A protein surface built from β-strands poses a double chemical problem: a binder has to cover broad aromatic side chains while finding hydrogen-bond partners for the backbone groups it takes away from water. Here that surface belongs to a Mycobacterium ChsH2 C-terminal OB-fold domain-containing protein, and the binder is a nanobody (VHH). Every structure and binding effect described below is computed rather than measured.

Target sequence: MPSEFETELVAEGLFTWPSDEPQLIGSERDGVVSFPARPGDPTVLLHRRGKLWGFTTQEFRPPSPPYDGNDTADTFQPFAIGYVELDGQLFVQSRFTVSDPSQLRIGQEMELRIVPYTTRSDGTEVLTFAFAPVEGNSND

Starting nanobody: EVQLVESGGGLVQAGESLRLSCAASGSISGFDPAGWYRQPPGKQREGVAAIMEDGNTNYAESVKGRFAISKANAKNTVYLQMNSLRPEDTAVYYCKVLRGIHAYWGQGTQVTVSS

Computed backbone of the complex, before any changes:
């Protein structure tokens, strides 16, 4: 009888949440930006937009562990994972919101989204981050 | 620290081929992703090709089927094979390697394709 959903984050301190404009939380020490944030280092908010550097696809359910999606080989949905260059900061490894690799091309503009990652057996929805292609107005 | 040096550029005629090399100093593992970018005259830098840690490759639409990126891990070298070159491929080509969270760029090599 699940009448409501609880929400958790995949990990604390990865991104600002709740927020109308979430941002990834990194660290900056000695001019070097890193992600995830390191305990004890000054934090910095990362850009919401960047450019797709490169990607690969996961066509079949990965070994579990470390994969912990709540699916089976028959219900697994392929996904893309790769790197987004956040100008002046760093490269972030991320899943992408599109699963069709033909909808991704290197250099395209990408924007941060907070998305469902999995649902636990008690109905708790776990949120993570991903990047999405920016539609319509890319001139780069 | 990683230092990248591109080579293999030059002047060629349309339809010819070139192979660019990007030699890396320091330790670059075969699992670091690598890529090539180019800056045509008077235009913004654009991505050309990338090779991921798992060996997957991505290409800009304008070069698919003509260019091939590869990596020789034992030589710490990334290659770009450029076939069927066209005048619009004229650009300075830059190698880029990701080491951890840091990107490293070479100084570039000029490729000029005459019609």
């Amino acid at each position: 009888m699940p009448s409501e959903f609880e929400t958790e984050l995949v990990a604390e301190g990865l991104f600002t949440w709740p927020s109308d404009e979430p941002q990834l939380i990194g660290s900056e020490r000695d001019g070097v930006v890193s992600f995830p944030a390191r305990p004890g280092d000054p934090t910095v908010l990362l850009h919401r937009r960047g450019k797709l550097w490169g990607f690969t696809t996961q066509e079949f359910r990965p070994p579990s562990p470390p994969y912990d999606g709540n699916d089976t080989a028959d219900t697994f949905q392929p996904f893309a994972i790769g790197y987004v260059e956040l100008d002046g900061q760093l490269f972030v490894q991320s899943r992408f919101t599109v699963s069709d690799p033909s909808q991704l091309r290197i250099g395209q503009e990408m924007e941060l989204r907070i998305v469902p990652y999995t649902t636990r057996s008690d109905g708790t929805e776990v949120l993570t981050f991903a990047f999405a292609p920016v539609e319509g107005n890319s001139n780069d | 620290e990683v230092q990248l040096v591109e080579s293999g550029g030059g002047l060629v005629q349309a339809g010819e081929s070139l192979r660019l090399s990007c030699a890396a100093s320091g330790s670059i593992s075969g699992f670091d992703p690598a890529g090539w970018y180019r800056q045509p005259p008077g235009k913004q830098r654009e991505g050309v090709a990338a090779i991921m840690e798992d060996g997957n490759t991505n290409y800009a639409e304008s070069v698919k089927g003509r260019f091939a990126i590869s990596k020789a891990n034992a030589k710490n070298t990334v290659y770009l094979q450029m076939n069927s070159l066209r005048p619009e491929d004229t650009a300075v080509y830059y190698c880029k390697v990701l080491r951890g969270i840091h990107a490293y760029w070479g100084q570039g090599t000029q490729v000029t394709v005459s019609s």

Numbering is sequential along each chain and follows no antibody scheme. Residues belong to the nanobody unless marked as the target's.

## Design 1

The edits are P33->E, A50->G and L98->F. P33 in CDR1 rests against target W53 and Y83, A50 in CDR2 grazes target W53, G54 and I106, and L98 in CDR3 contacts target Y83 and F91. Predicted affinity is far lower than at the start, and no reliable binding mode emerges. A charge or extra bulk beside the aromatic rings may be responsible.

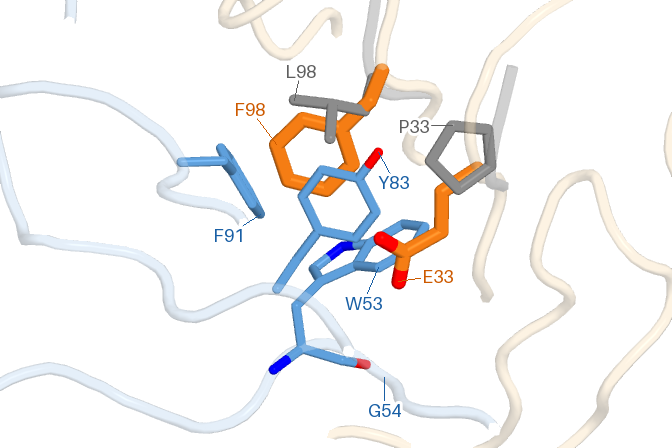
L98->F and P33->E overlaid on the earlier pose, with old side chains gray, new ones orange, and target W53, G54, Y83 and F91 blue. Throughout, dashed lines are the polar contacts of just the one model drawn; the text goes by what most predictions agree on, which may be fewer bonds.

## Design 2

E53->S shortens a CDR2 residue that lies against target Y83 and hydrogen-bonds to it. The edit is predicted to be neutral and is not kept. Serine makes no lasting contact, suggesting that the glutamate's interaction contributes little overall.

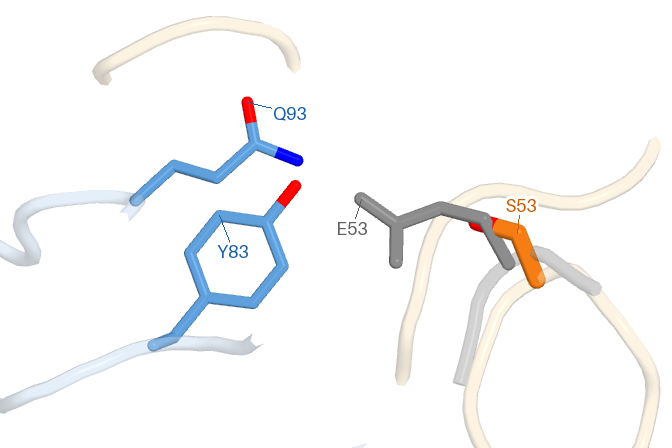
E53->S beside target Y83 and Q93.

## Design 3

M52->Q replaces the CDR2 methionine lying over target G54, F55 and Y83. This design scores far below the start and cannot be placed with confidence. Glutamine is similar in length, so the likely problem is burying a polar amide where a nonpolar side chain fits.

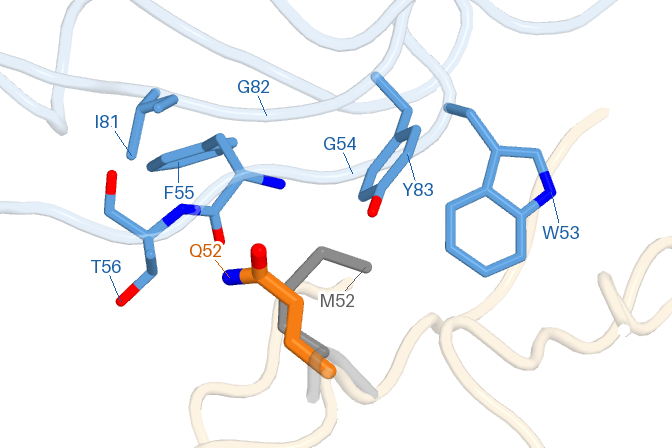
M52->Q overlaid on the earlier pose, near target G54, F55 and Y83.

## Design 4

P33->G, N58->Y and K96->F are combined. P33 contacts target W53 and Y83; N58 in CDR2 hydrogen-bonds to the target F55 backbone; K96 in CDR3 forms a salt bridge with target E85. The combination is predicted to be strongly deleterious. No dependable pose results, perhaps because glycine loosens CDR1 or tyrosine cannot reproduce the backbone bond.

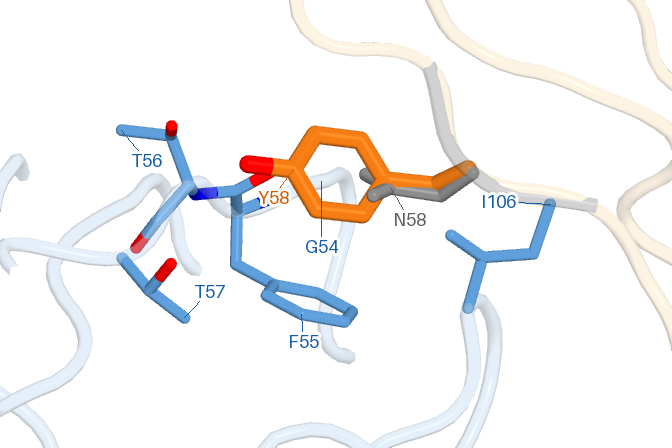
N58->Y overlaid on the earlier pose, near target F55, T56 and I106.

## Design 5

I101->T alters a CDR3 residue touching target S34 and L90. Predicted affinity is higher, and this becomes the best design so far. T101 still touches target L90, and its backbone now hydrogen-bonds to that of target F91. A smaller, more polar side chain may let the two main chains approach.

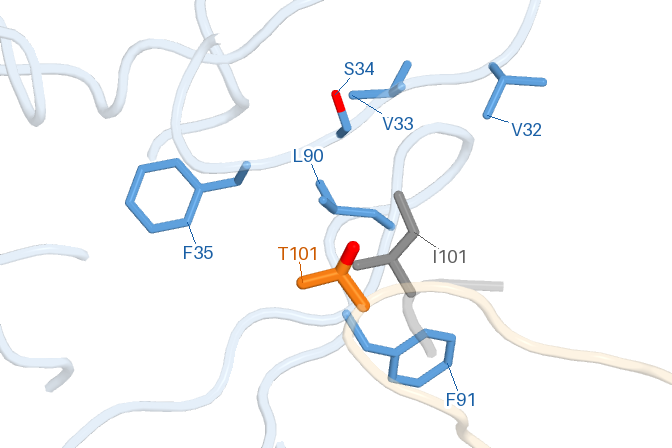
I101->T among target S34, F35, L90 and F91.

## Design 6

The edits are I28->Y, H102->Q and A103->G. I28 in CDR1 has no persistent contact, while in CDR3, H102 touches target V32 and A103 touches target F91. The design scores above design 5, and all three edits are carried forward. Q102 hydrogen-bonds to the target V33 backbone, G103 only brushes target F91, and Y28 remains unengaged. The new bond is a plausible contributor, but no edit is isolated.

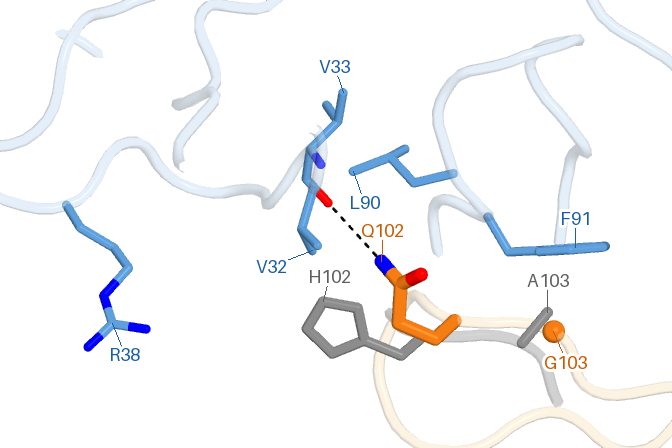
H102->Q and A103->G near target V32, V33 and F91.

## Design 7

N58->E, L98->F and T101->Y come together. N58 bonds to the target F55 backbone, L98 now touches target W53, Y83 and F91, and T101 meets target L90 and F91. Predicted affinity is much lower than for design 6, with no trustworthy pose. The added rings may crowd the interface, and glutamate cannot donate a hydrogen bond as asparagine does.

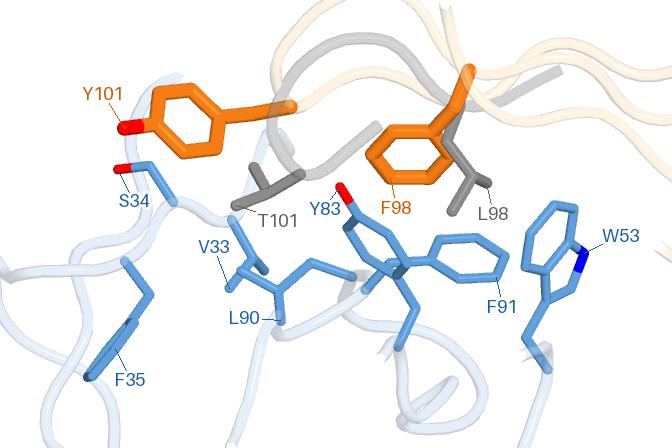
T101->Y and L98->F overlaid on the earlier pose, with target W53, Y83, L90 and F91.

## Design 8

This design carries P33->T, G35->R and Y59->F. P33 sits against target W53 and Y83, G35 in CDR1 skims target W53, and Y59 in CDR2 skims target I106. The set is predicted to be strongly deleterious, and the nanobody's placement becomes uncertain. There may be no room for arginine beside the target tryptophan, though losing proline could also matter.

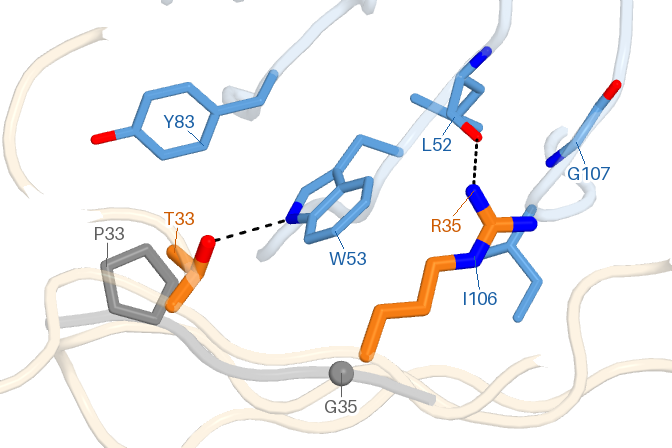
P33->T and G35->R near target W53, Y83 and I106.

## Design 9

R99->K, T101->Q and Q102->H all fall in CDR3. R99 has no stable contact, T101 meets target L90 and F91, and Q102 bonds to the target V33 backbone. The result scores level with design 6, which is retained. Q101 adds packing and a hydrogen bond to the backbone at target F35; H102 keeps the bond to target V33 and touches target V32 and L90. These extra contacts bring no evident gain.

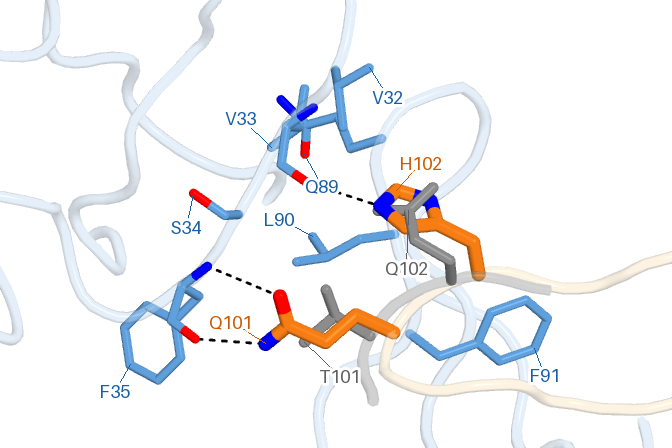
T101->Q and Q102->H with target V32, V33, F35 and L90.

## Design 10

The edits are N56->I, K96->G and T101->N. N56 in CDR2 bonds to the target F55 backbone and touches target T56, K96 pairs with target E85 and touches target F91, and T101 meets target L90 and F91. Together they are predicted to be beneficial, giving the new best design so far.

I56 lies against target T56, G96 loses contact, and N101 keeps the threonine's contacts while adding hydrogen bonds to the target F35 and F91 backbones. Those bonds may outweigh the losses, or the salt bridge may scarcely have repaid the cost of desolvating lysine. The separate effects are unresolved.

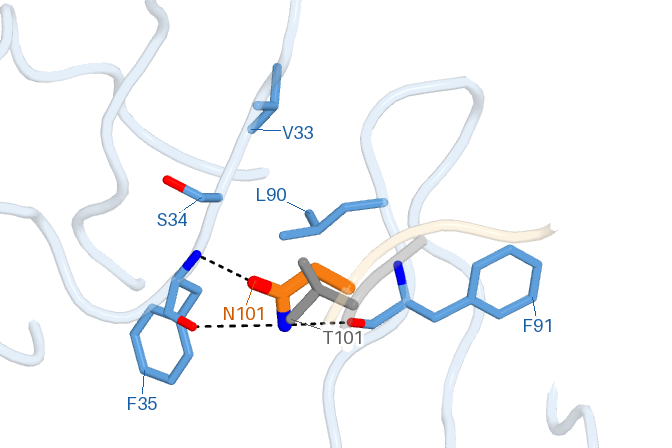
T101->N beside target F35, L90 and F91.

## Design 11

E53->M, D54->R and L98->A replace, respectively, a hydrogen-bond partner of target Y83, a CDR2 partner of target T56, and the leucine spanning target W53, Y83 and F91. The design scores far below design 10. Both hydrogen bonds disappear, and A98 reaches only target F91. Elsewhere, Y37, M52 and E61 lose contacts with target E85, W53 and R105, respectively. Poorer coverage of the aromatic patch may unsettle the wider interface.

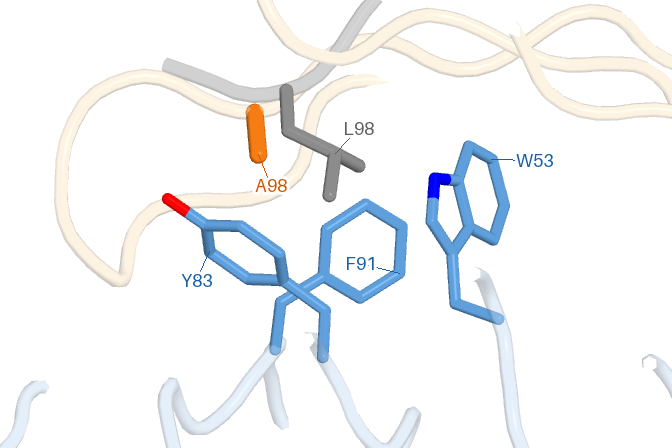
L98->A facing target W53, Y83 and F91.

## Design 12

N101->Q lengthens the residue that bonds to the target F35 and F91 backbones. Predicted affinity is essentially unchanged, and asparagine stays. Glutamine gives up the side-chain bond to target F91 but keeps the other contacts and leans on target F35, apparently an even trade.

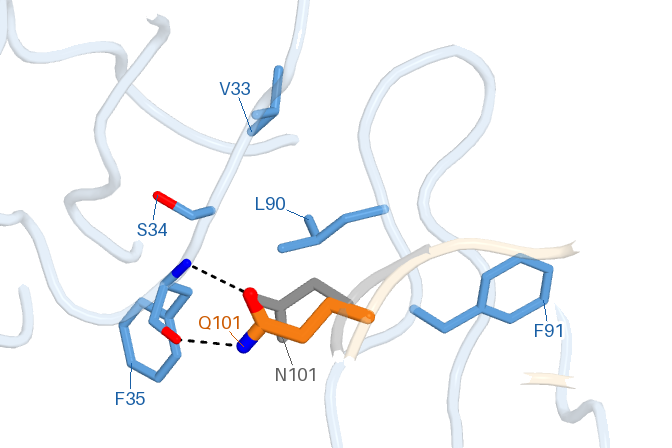
N101->Q beside target F35, L90 and F91.

## Design 13

P33->D, A50->N and E53->Y alter residues touching target W53 (A50), target Y83 (E53) or both (P33). The edits are predicted to be strongly deleterious. D33 retains only target Y83, N50 gains a bond to the target W53 backbone, and the new tyrosine merely grazes target T56. M52 also parts from target W53. A carboxylate against the aromatic patch may cost more than the new bond returns.

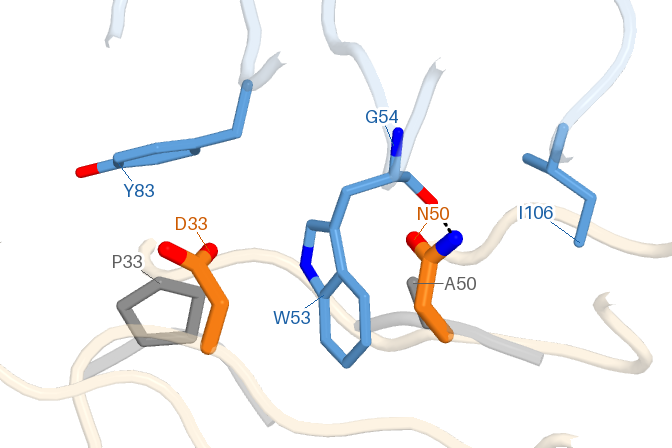
A50->N and P33->D with target W53, G54, Y83 and I106.

## Design 14

P33->A, N101->G and Q102->V replace the proline on target W53 and Y83 and the amides that bond to the backbone at target V33, F35 and F91. Predicted affinity is far lower than for design 10. A33 keeps both aromatic contacts, but G101 retains only its main-chain bond, V102 disengages, and several contacts shift elsewhere. Losing the amides is a likely cause, although proline's rigidity may count too.

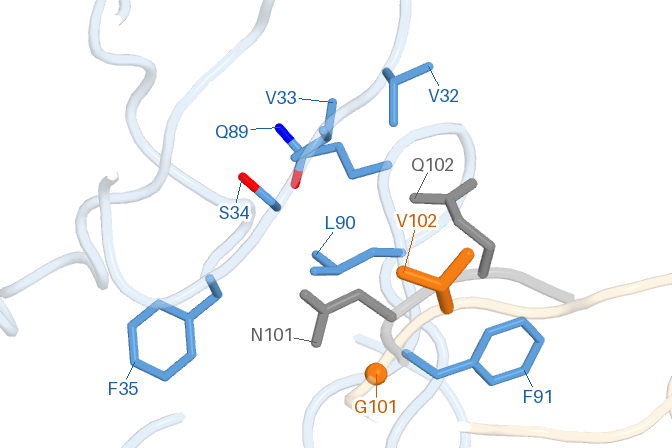
N101->G and Q102->V near target V33, F35, L90 and F91.

## Design 15

The edits are E53->M, I56->L and L98->M. E53 bonds to target Y83, I56 touches target T56, and L98 covers target W53, Y83 and F91. This design scores far below the best design so far. M53 loses contact, while L56 and M98 keep their partners. Since losing the E53 contact is neutral in design 2, the contacts do not readily explain the drop.

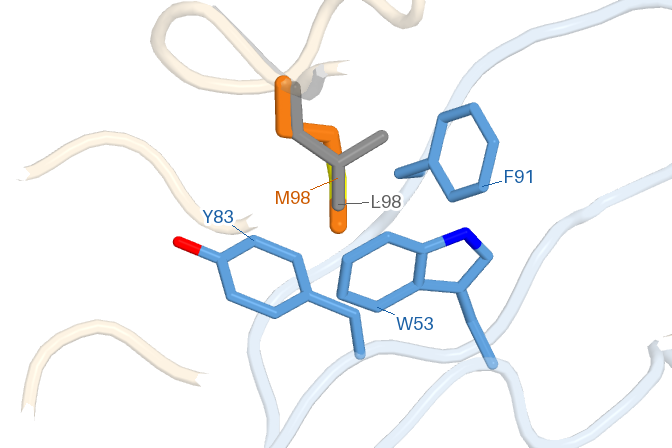
L98->M facing target W53, Y83 and F91.

## Design 16

L98->N puts a polar residue of similar size in place of the leucine on target W53, Y83 and F91. The edit is predicted to be strongly deleterious. N98 touches only target F91, and among other rearrangements M52 loses target W53 and N101 loses target L90. This single edit suggests that the patch needs a nonpolar partner here.

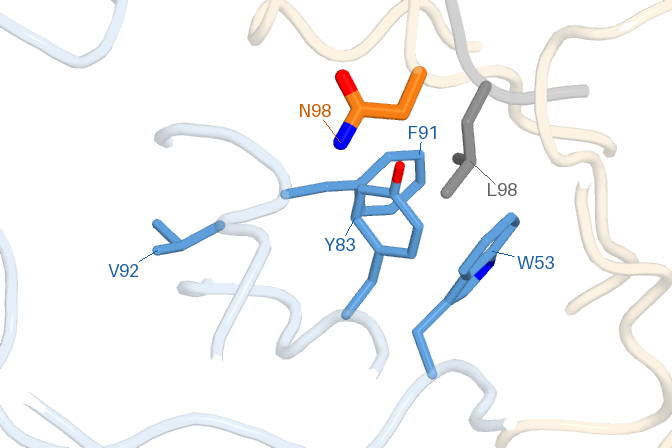
L98->N with target W53, Y83, F91 and V92.

## Design 17

P33->S, N58->A and Q102->I change the proline on target W53 and Y83 and the amides bonded to the target F55 and V33 backbones. Predicted affinity is much lower than for design 10, and no credible complex emerges. Removing backbone anchors from two loops while making position 33 polar could account for this.

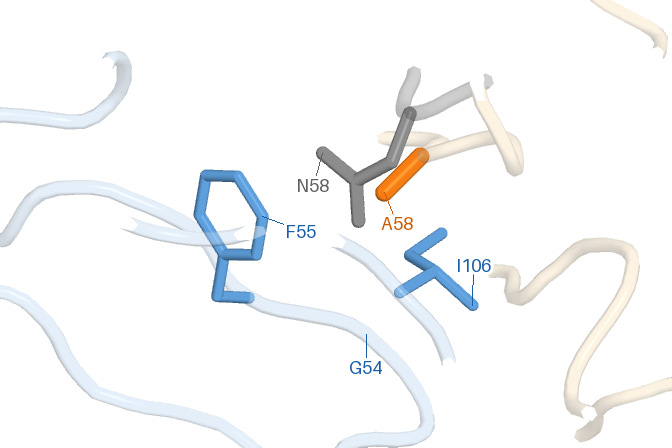
N58->A near target G54, F55 and I106.

## The resulting nanobody

Design 10 is the best overall, differing from the start by I28->Y, N56->I, K96->G, I101->N, H102->Q and A103->G. It scores far above the starting nanobody, and its interface is predicted with moderate confidence.

Final sequence: EVQLVESGGGLVQAGESLRLSCAASGSYSGFDPAGWYRQPPGKQREGVAAIMEDGITNYAESVKGRFAISKANAKNTVYLQMNSLRPEDTAVYYCGVLRGNQGYWGQGTQVTVSS

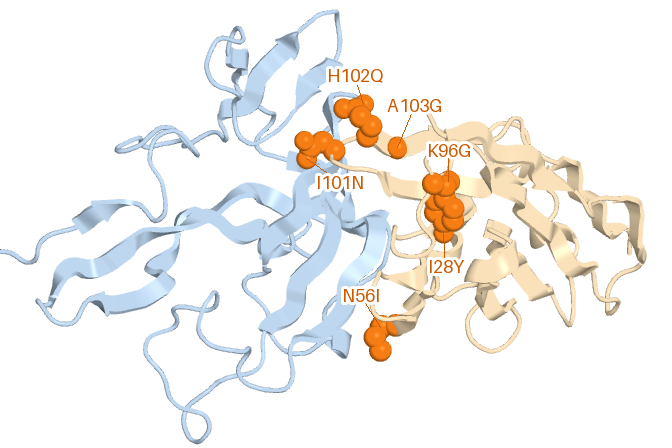
The whole final complex, with the target pale blue, the nanobody pale orange, and side chains that differ from the start as orange spheres.

## What this target wants from a binder

The predictions favor closely fitted nonpolar side chains over target W53, Y83 and F91. The clearest cases are M52 and L98, where single polar edits sharply lower predicted affinity. P33 appears to belong to the same core, though it is only ever changed alongside other residues. Framework residues Y37 and W105 add aromatic contacts, and E61 forms a salt bridge with target R105.

Around this core, the predictions favor side chains that hydrogen-bond to the target backbone: asparagine at 58, asparagine or glutamine at 101, and glutamine or histidine at 102. The evidence for 58 and 102 comes from combined edits. The E53 hydrogen bond and the K96 salt bridge both appear dispensable.

The changes to avoid are polar or charged residues in the core, replacement of L98 even by other hydrophobic residues, and removal of the backbone-bonding side chains, with the caution that the last two are seen only in combination with other edits.